Substitutions in a nanobody modelled against a flavodoxin family protein

The starting design was a nanobody that met its target, a flavodoxin family protein from an uncultured Eubacterium species, with its three complementarity-determining regions (CDRs) and part of its framework. All structures and binding effects described here were predicted by computer, and none is an experimental result.

Target sequence: MLTCAIVYATPHTNARRLAETMYAVLGPQQCIYMGMMDDQCLLADVIFWGGNTDTVTPEIEEFLEKIKDKIVIPFGDMCKGGAKDLYAIGDYASRVMENIDKKLREMELEKERNRVEKNEQ

Starting nanobody: QVQLQESGGGLVQAGGSLRLSCAASGSISNILFMTWYRQAPGKQREWVATMTNVEVEYYASSVEGRFTLSRDNAKNTVYLQMNSLKPEDTAVYYCNLLSTKTSYWGQGTQVTVSS

Computed backbone of the complex, before any changes:
Amino acid sequence: MLTCAIVYATPHTNARRLAETMYAVLGPQQCIYMGMMDDQCLLADVIFWGGNTDTVTPEIEEFLEKIKDKIVIPFGDMCKGGAKDLYAIGDYASRVMENIDKKLREMELEKERNRVEKNEQ
Amino acid sequence: QVQLQESGGGLVQAGGSLRLSCAASGSISNILFMTWYRQAPGKQREWVATMTNVEVEYYASSVEGRFTLSRDNAKNTVYLQMNSLKPEDTAVYYCNLLSTKTSYWGQGTQVTVSS
Repeated sequence: MLTCAIVYATPHTNARRLAETMYAVLGPQQCIYMGMMDDQCLLADVIFWGGNTDTVTPEIEEFLEKIKDKIVIPFGDMCKGGAKDLYAIGDYASRVMENIDKKLREMELEKERNRVEKNEQ
Repeated sequence: QVQLQESGGGLVQAGGSLRLSCAASGSISNILFMTWYRQAPGKQREWVATMTNVEVEYYASSVEGRFTLSRDNAKNTVYLQMNSLKPEDTAVYYCNLLSTKTSYWGQGTQVTVSS
């Protein structure tokens, strides 16, 4: 089962509310960390990032360098300007985890297909 | 220095399709997100769709099922296929690439959907 961490860059009310909603839907077995930036998130397969997709500040730069090669999914932009998507964010988080799992399985099948072709030579 | 150039905008009738392109000039490392935004006159910039560094895609609810992200195998260009266009899709569309240190913006491409 893929695991995730839900990380918010600052204790903003909107990002924390979104994170808490996602955690409630995904559950503690799948979401192994929720909180501020911390190295504990590096144990997860997927990192939900509470910052905006268009913004890097000095406060977050060091953390982004640590996670740059992981699967990073932003969520802060989804409710920008309103709370109407708060009820939908948990369902969306579940669908994102399913899509990532599907994508990773497809990549694994492609690698196995290439290995079989090499052995047949 | 990285520069982004959007293209593919234009005038189209409702129900039509357009394909936007975002081409990066130069070498880019540590890219986390490739995101499309749009802004209609007098409105706030609106998030449309994001592709991550592992090519996972997600979309705003207003465009899901109609818009599709894709990427060139060379990975220098991201596309937004827009189908079943509506007048409310009329906006300037902007591409953004976020690296660990900064974001890069294009200058935008106008999409106009007439009824």

Numbering runs sequentially along each chain. CDR1 and CDR2 covered a largely hydrophobic stretch of target strand, Ile71 to Pro74. CDR3 reached the target helix bearing Glu61, Leu64 and Glu65 and the loop around Asp54. Each round altered the best nanobody so far, called the reference.

In round 1, p.Asn53Gln was expected to weaken the complex. In CDR2, Asn53 had hydrogen-bonded to the backbone of target Lys68 and Lys70, whereas glutamine only grazed Lys68. The extra methylene probably carried the amide past its backbone partners.

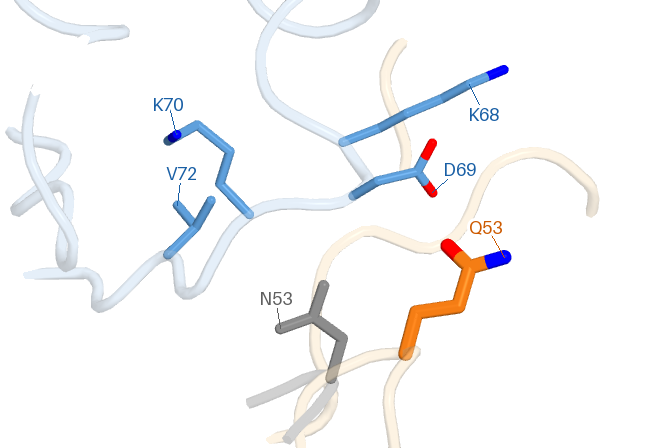
The p.Asn53Gln site with target Lys68, Lys70 and Val72, showing the old side chain in gray, the new in orange and target residues in blue. Dashes in these pictures mark polar contacts in a single prediction; some don't hold up in repeat predictions, and the text doesn't count them.

Following p.Leu98Ala in round 2, the modelled complex was about equally stable, and the reference stood. This CDR3 leucine had rested on target Thr53 through Val56, and alanine retained only Thr53. New hydrogen bonds from binder Ser103 to target Thr53 and Asp54 may have offset the loss.

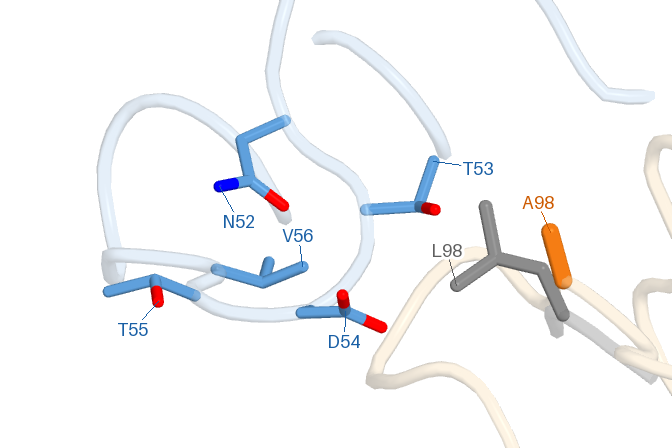
The p.Leu98Ala site with target Asn52 through Val56.

Once p.Phe33Ser/p.Thr100Val was introduced in round 3, the nanobody became a weaker binder in the prediction. Phe33 in CDR1 had lain against target Trp49, Thr53, Val72 and Pro74, while serine scarcely reached Pro74. In CDR3, valine kept threonine's packing on target Leu64 and Glu65 but lacked the hydroxyl that bonded to Glu65. The pose shifted, and either substitution could have been responsible.

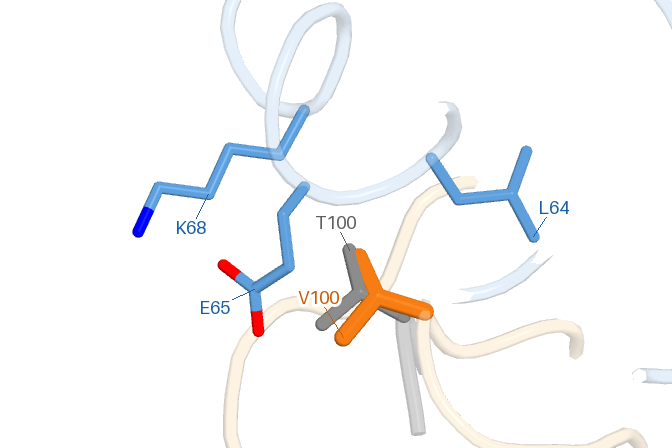
The p.Thr100Val site with target Leu64, Glu65 and Lys68.

The round 4 pair, p.Tyr58Arg/p.Thr100Leu, merited a look because it severely impaired predicted binding. No reliable placement of the nanobody emerged. Arginine put a charge where the CDR2 tyrosine had met target Ile73 and Tyr92, and leucine could not hydrogen-bond to target Glu65. Their effects could not be separated.

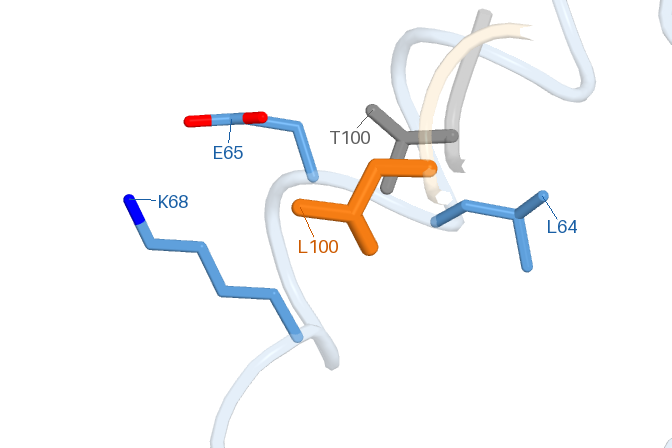
The p.Thr100Leu site with target Leu64, Glu65 and Lys68.

The p.Phe33Met variant of round 5, set against the reference, was a weaker binder by computation. Methionine held on to target Val72 and Pro74 but not Trp49 or Thr53, and binder Val56 lost touch with target Ile100. A flexible chain apparently covered this hydrophobic patch less well than a broad ring.

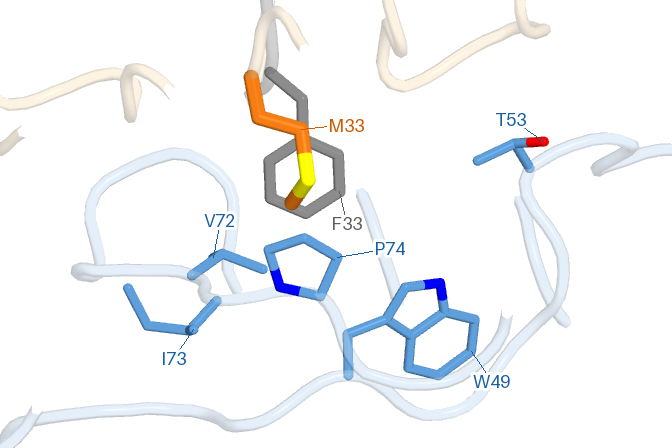
The p.Phe33Met site with target Trp49, Thr53, Val72 and Pro74.

In round 6, one would have expected the p.Thr100Tyr variant to bind far more weakly than the reference. It could not be positioned with confidence. Tyrosine also carries a hydroxyl, but at the end of a large ring, which probably did not fit where threonine had nestled against target Leu64 and Glu65.

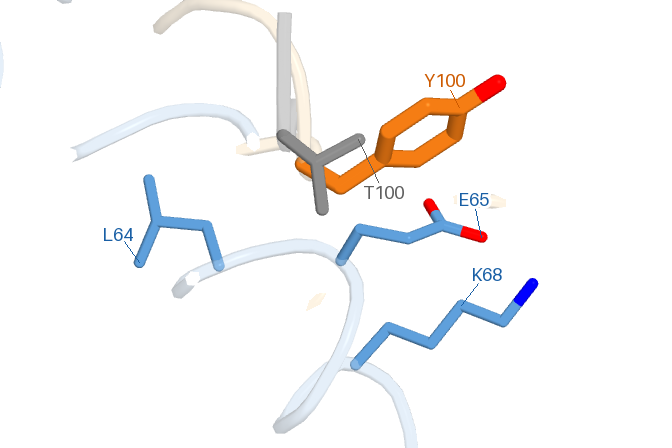
The p.Thr100Tyr site with target Leu64, Glu65 and Lys68.

In round 7, p.Lys101Phe was expected to weaken the complex greatly. Lys101 in CDR3 had formed salt bridges with target Glu61 and Glu65, and the variant had no dependable binding arrangement. A neutral ring offered those carboxylates no countercharge, which plausibly explained the loss.

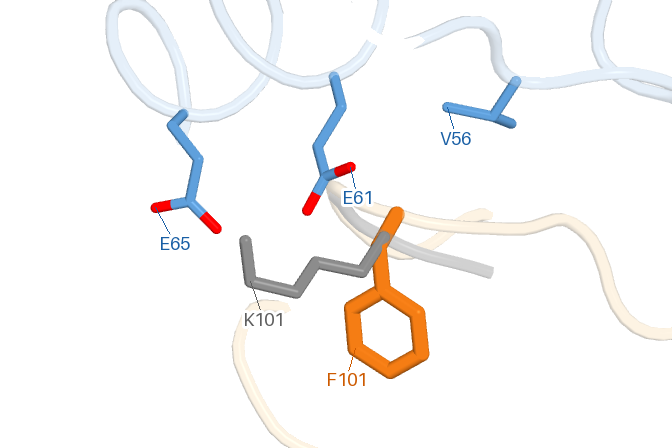
The p.Lys101Phe site with target Val56, Glu61 and Glu65.

Following p.Tyr58Leu in round 8, the predicted complex was more stable, and this variant became the reference. Leucine preserved the contact with target Ile73 and exchanged target Tyr92 for Val96. A compact aliphatic side chain seemed to suit these aliphatic neighbours better than a phenol did.

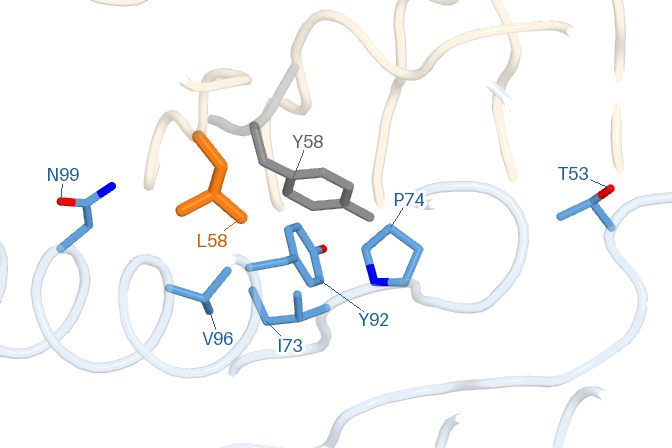
The p.Tyr58Leu site with target Ile73, Pro74, Tyr92 and Val96.

Once p.Leu32Phe was introduced in round 9, the nanobody became a weaker binder in the model. The CDR1 leucine had touched target Leu64 and Lys68, and phenylalanine added Ile67 and Val72, while binder Ser103 lost its packing on target Asp54. The contacts gave no clear explanation, though the ring may have been too bulky.

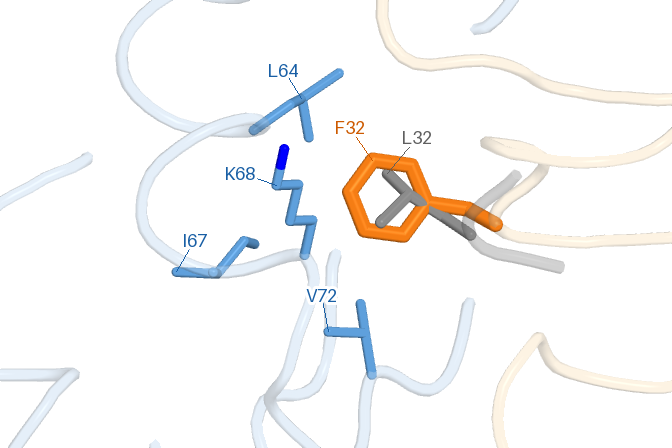
The p.Leu32Phe site with target Leu64, Ile67, Lys68 and Val72.

Round 10 brought p.Thr100Lys/p.Ser103Asn, of interest because it sharply impaired computed binding. The nanobody's position became uncertain. Both substitutions enlarged small hydroxyl-bearing CDR3 residues, Thr100 having bonded to target Glu65 and Ser103 to the backbone of target Thr53. Neither could be blamed alone, but placing lysine near a glutamate did not rescue the pair.

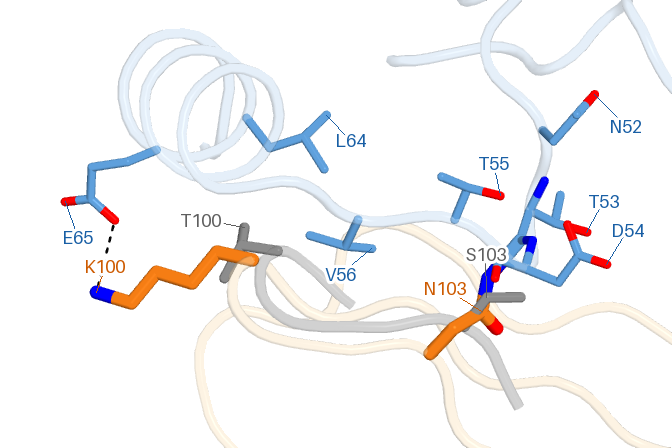
The p.Thr100Lys/p.Ser103Asn sites with target Thr53, Asp54, Leu64 and Glu65.

The p.Thr102Gly variant of round 11 was predicted to be roughly equivalent to the reference, and was not adopted. Threonine and glycine alike merely brushed target Val56, suggesting that this CDR3 side chain contributed little.

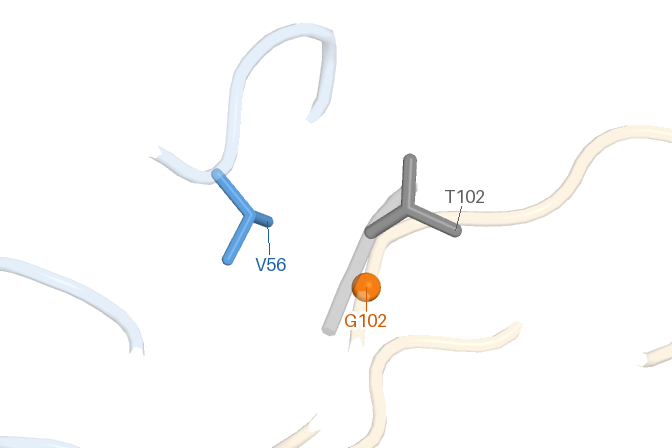
The p.Thr102Gly site with target Val56.

In round 12, one would have expected the p.Tyr59Leu/p.Thr102Ala variant to bind more tightly than the reference, which it replaced. Both sites were peripheral. CDR2 position 59 went from skimming target Arg95 to skimming Asn99, and position 102 stayed at the fringe of target Val56. Elsewhere, binder Leu32 traded target Leu64 for Ile67 and Val72, and binder Leu98 picked up Leu64. The benefit may have been indirect and could not be assigned to either substitution.

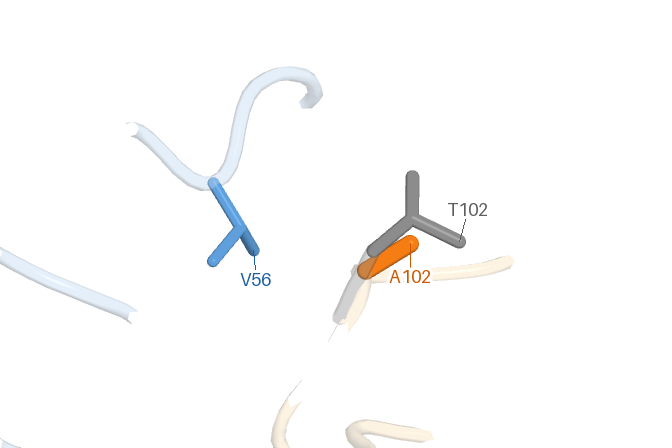
The p.Thr102Ala site with target Val56.

In round 13, p.Leu98Ile was expected to weaken the complex. Leucine by then lay against target Trp49 and Leu64, whereas isoleucine met only Thr53. Because alanine had been tolerated in an earlier reference, lost packing was an incomplete explanation. Branching next to the backbone may have fitted poorly here.

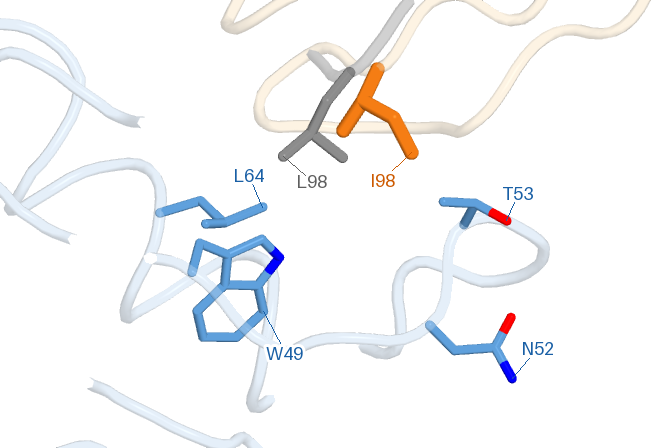
The p.Leu98Ile site with target Trp49, Thr53 and Leu64.

Following p.Val56Ile in round 14, the computed complex was more stable, and the variant became the reference. The CDR2 valine had leaned on target Lys103, while isoleucine engaged target Ile73 and Ile100. The pose shifted, bringing binder Phe33 onto target Met78 and letting framework Tyr37 hydrogen-bond to that methionine's backbone. The added carbon probably gave a better fit to the hydrophobic surface.

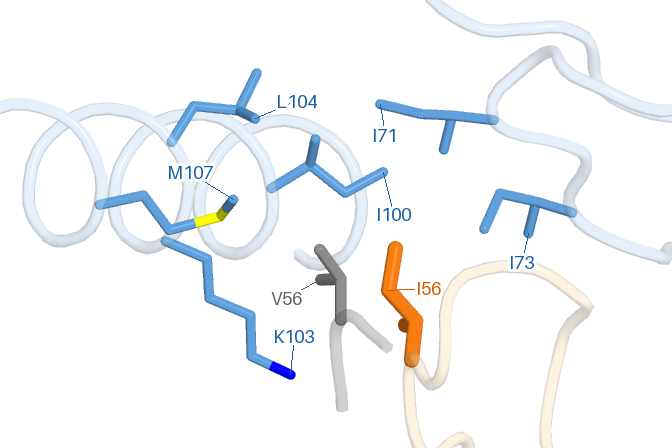
The p.Val56Ile site with target Ile71, Ile73, Ile100 and Lys103.

Once p.Thr52Trp was introduced in round 15, the nanobody became a much weaker binder in the prediction. The CDR2 threonine had made only glancing contact. Tryptophan pressed on target Ile71, Val72 and Ile73 and hydrogen-bonded to the Val72 backbone. However, binder Phe33 lost target Ile73 and Met78, and the bond from binder Tyr37 to Met78 disappeared. The indole seemingly gained its contacts at the expense of more valuable ones.

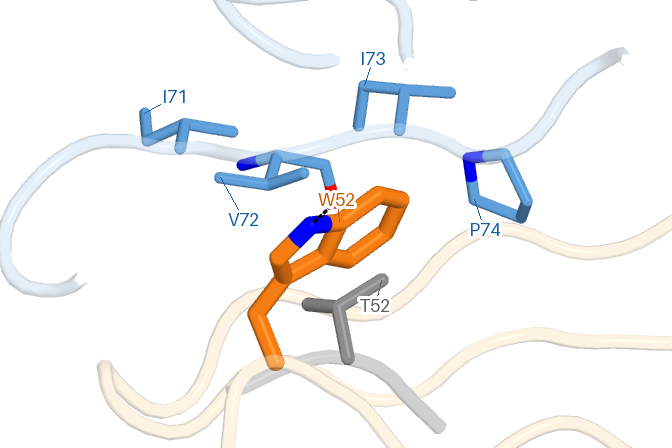
The p.Thr52Trp site with target Ile71 through Pro74.

The round 16 pair, p.Leu32Pro/p.Thr100Asp, deserved attention because it strongly impaired predicted binding. No trustworthy model of the complex resulted. Proline removed a leucine that had rested on target Leu64 and Lys68, and may have distorted CDR1. Aspartate brought a negative charge toward target Glu65. Either could have sufficed.

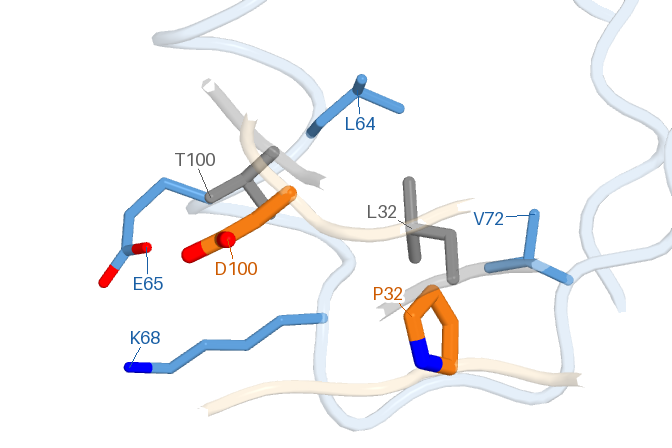
The p.Leu32Pro/p.Thr100Asp sites with target Leu64, Glu65, Lys68 and Val72.

The p.Thr100Asn variant of round 17, set against the reference, was a far weaker binder by computation. Asparagine still touched target Leu64 and hydrogen-bonded to Glu65, but no longer packed against that glutamate. Binder Asn30 and Tyr37 lost their hydrogen bonds to target Glu65 and Met78, respectively, and binder Ile56 left target Ile73. Threonine's shape evidently mattered as well as its polarity.

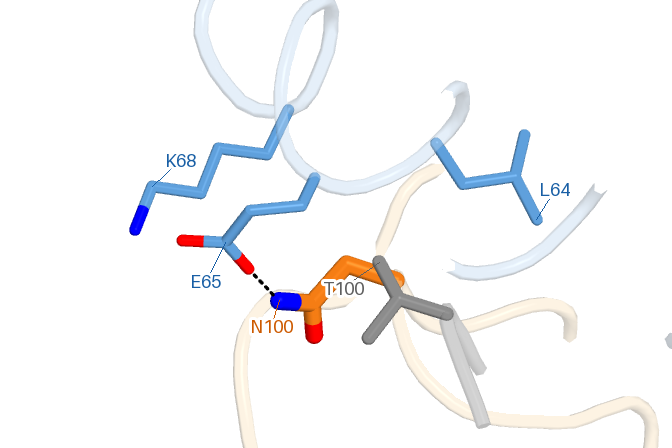
The p.Thr100Asn site with target Leu64, Glu65 and Lys68.

The best design overall was the round 14 variant, carrying p.Val56Ile/p.Tyr58Leu/p.Tyr59Leu/p.Thr102Ala. It was predicted to bind far better than the starting nanobody, with a confidently modelled interface.

Final nanobody: QVQLQESGGGLVQAGGSLRLSCAASGSISNILFMTWYRQAPGKQREWVATMTNVEIELLASSVEGRFTLSRDNAKNTVYLQMNSLKPEDTAVYYCNLLSTKASYWGQGTQVTVSS

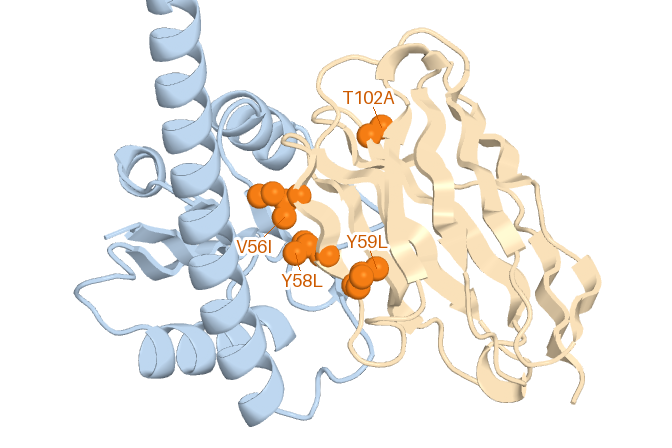
The whole final complex, with the target in pale blue, the nanobody in pale orange and the side chains that differ from the start as orange spheres.

Against this target, the predictions favored moderate-sized hydrophobic residues over the strand from Ile71 to Pro74 and its surroundings. The binder did best with isoleucine at 56, leucine at 58 and phenylalanine at 33, with leucine at 32 facing target Leu64 and Lys68. Binder Leu98 and framework Tyr37 and Trp47 covered target Met78, although the framework residues were never varied.

At the polar sites, the predictions favored asparagine at binder position 53 for the backbone of target Lys68 and Lys70, threonine at 100 for target Leu64 and Glu65, and lysine at 101 for target Glu61. Binder position 102 tolerated small residues. Every variant that replaced binder Thr100 fared worse, and the predictions also argued against aromatic residues at 32, 52 and 101, glutamine at 53, methionine at 33 and isoleucine at 98. They favored side chains that fitted without disturbing their neighbours over those that simply touched more of the target.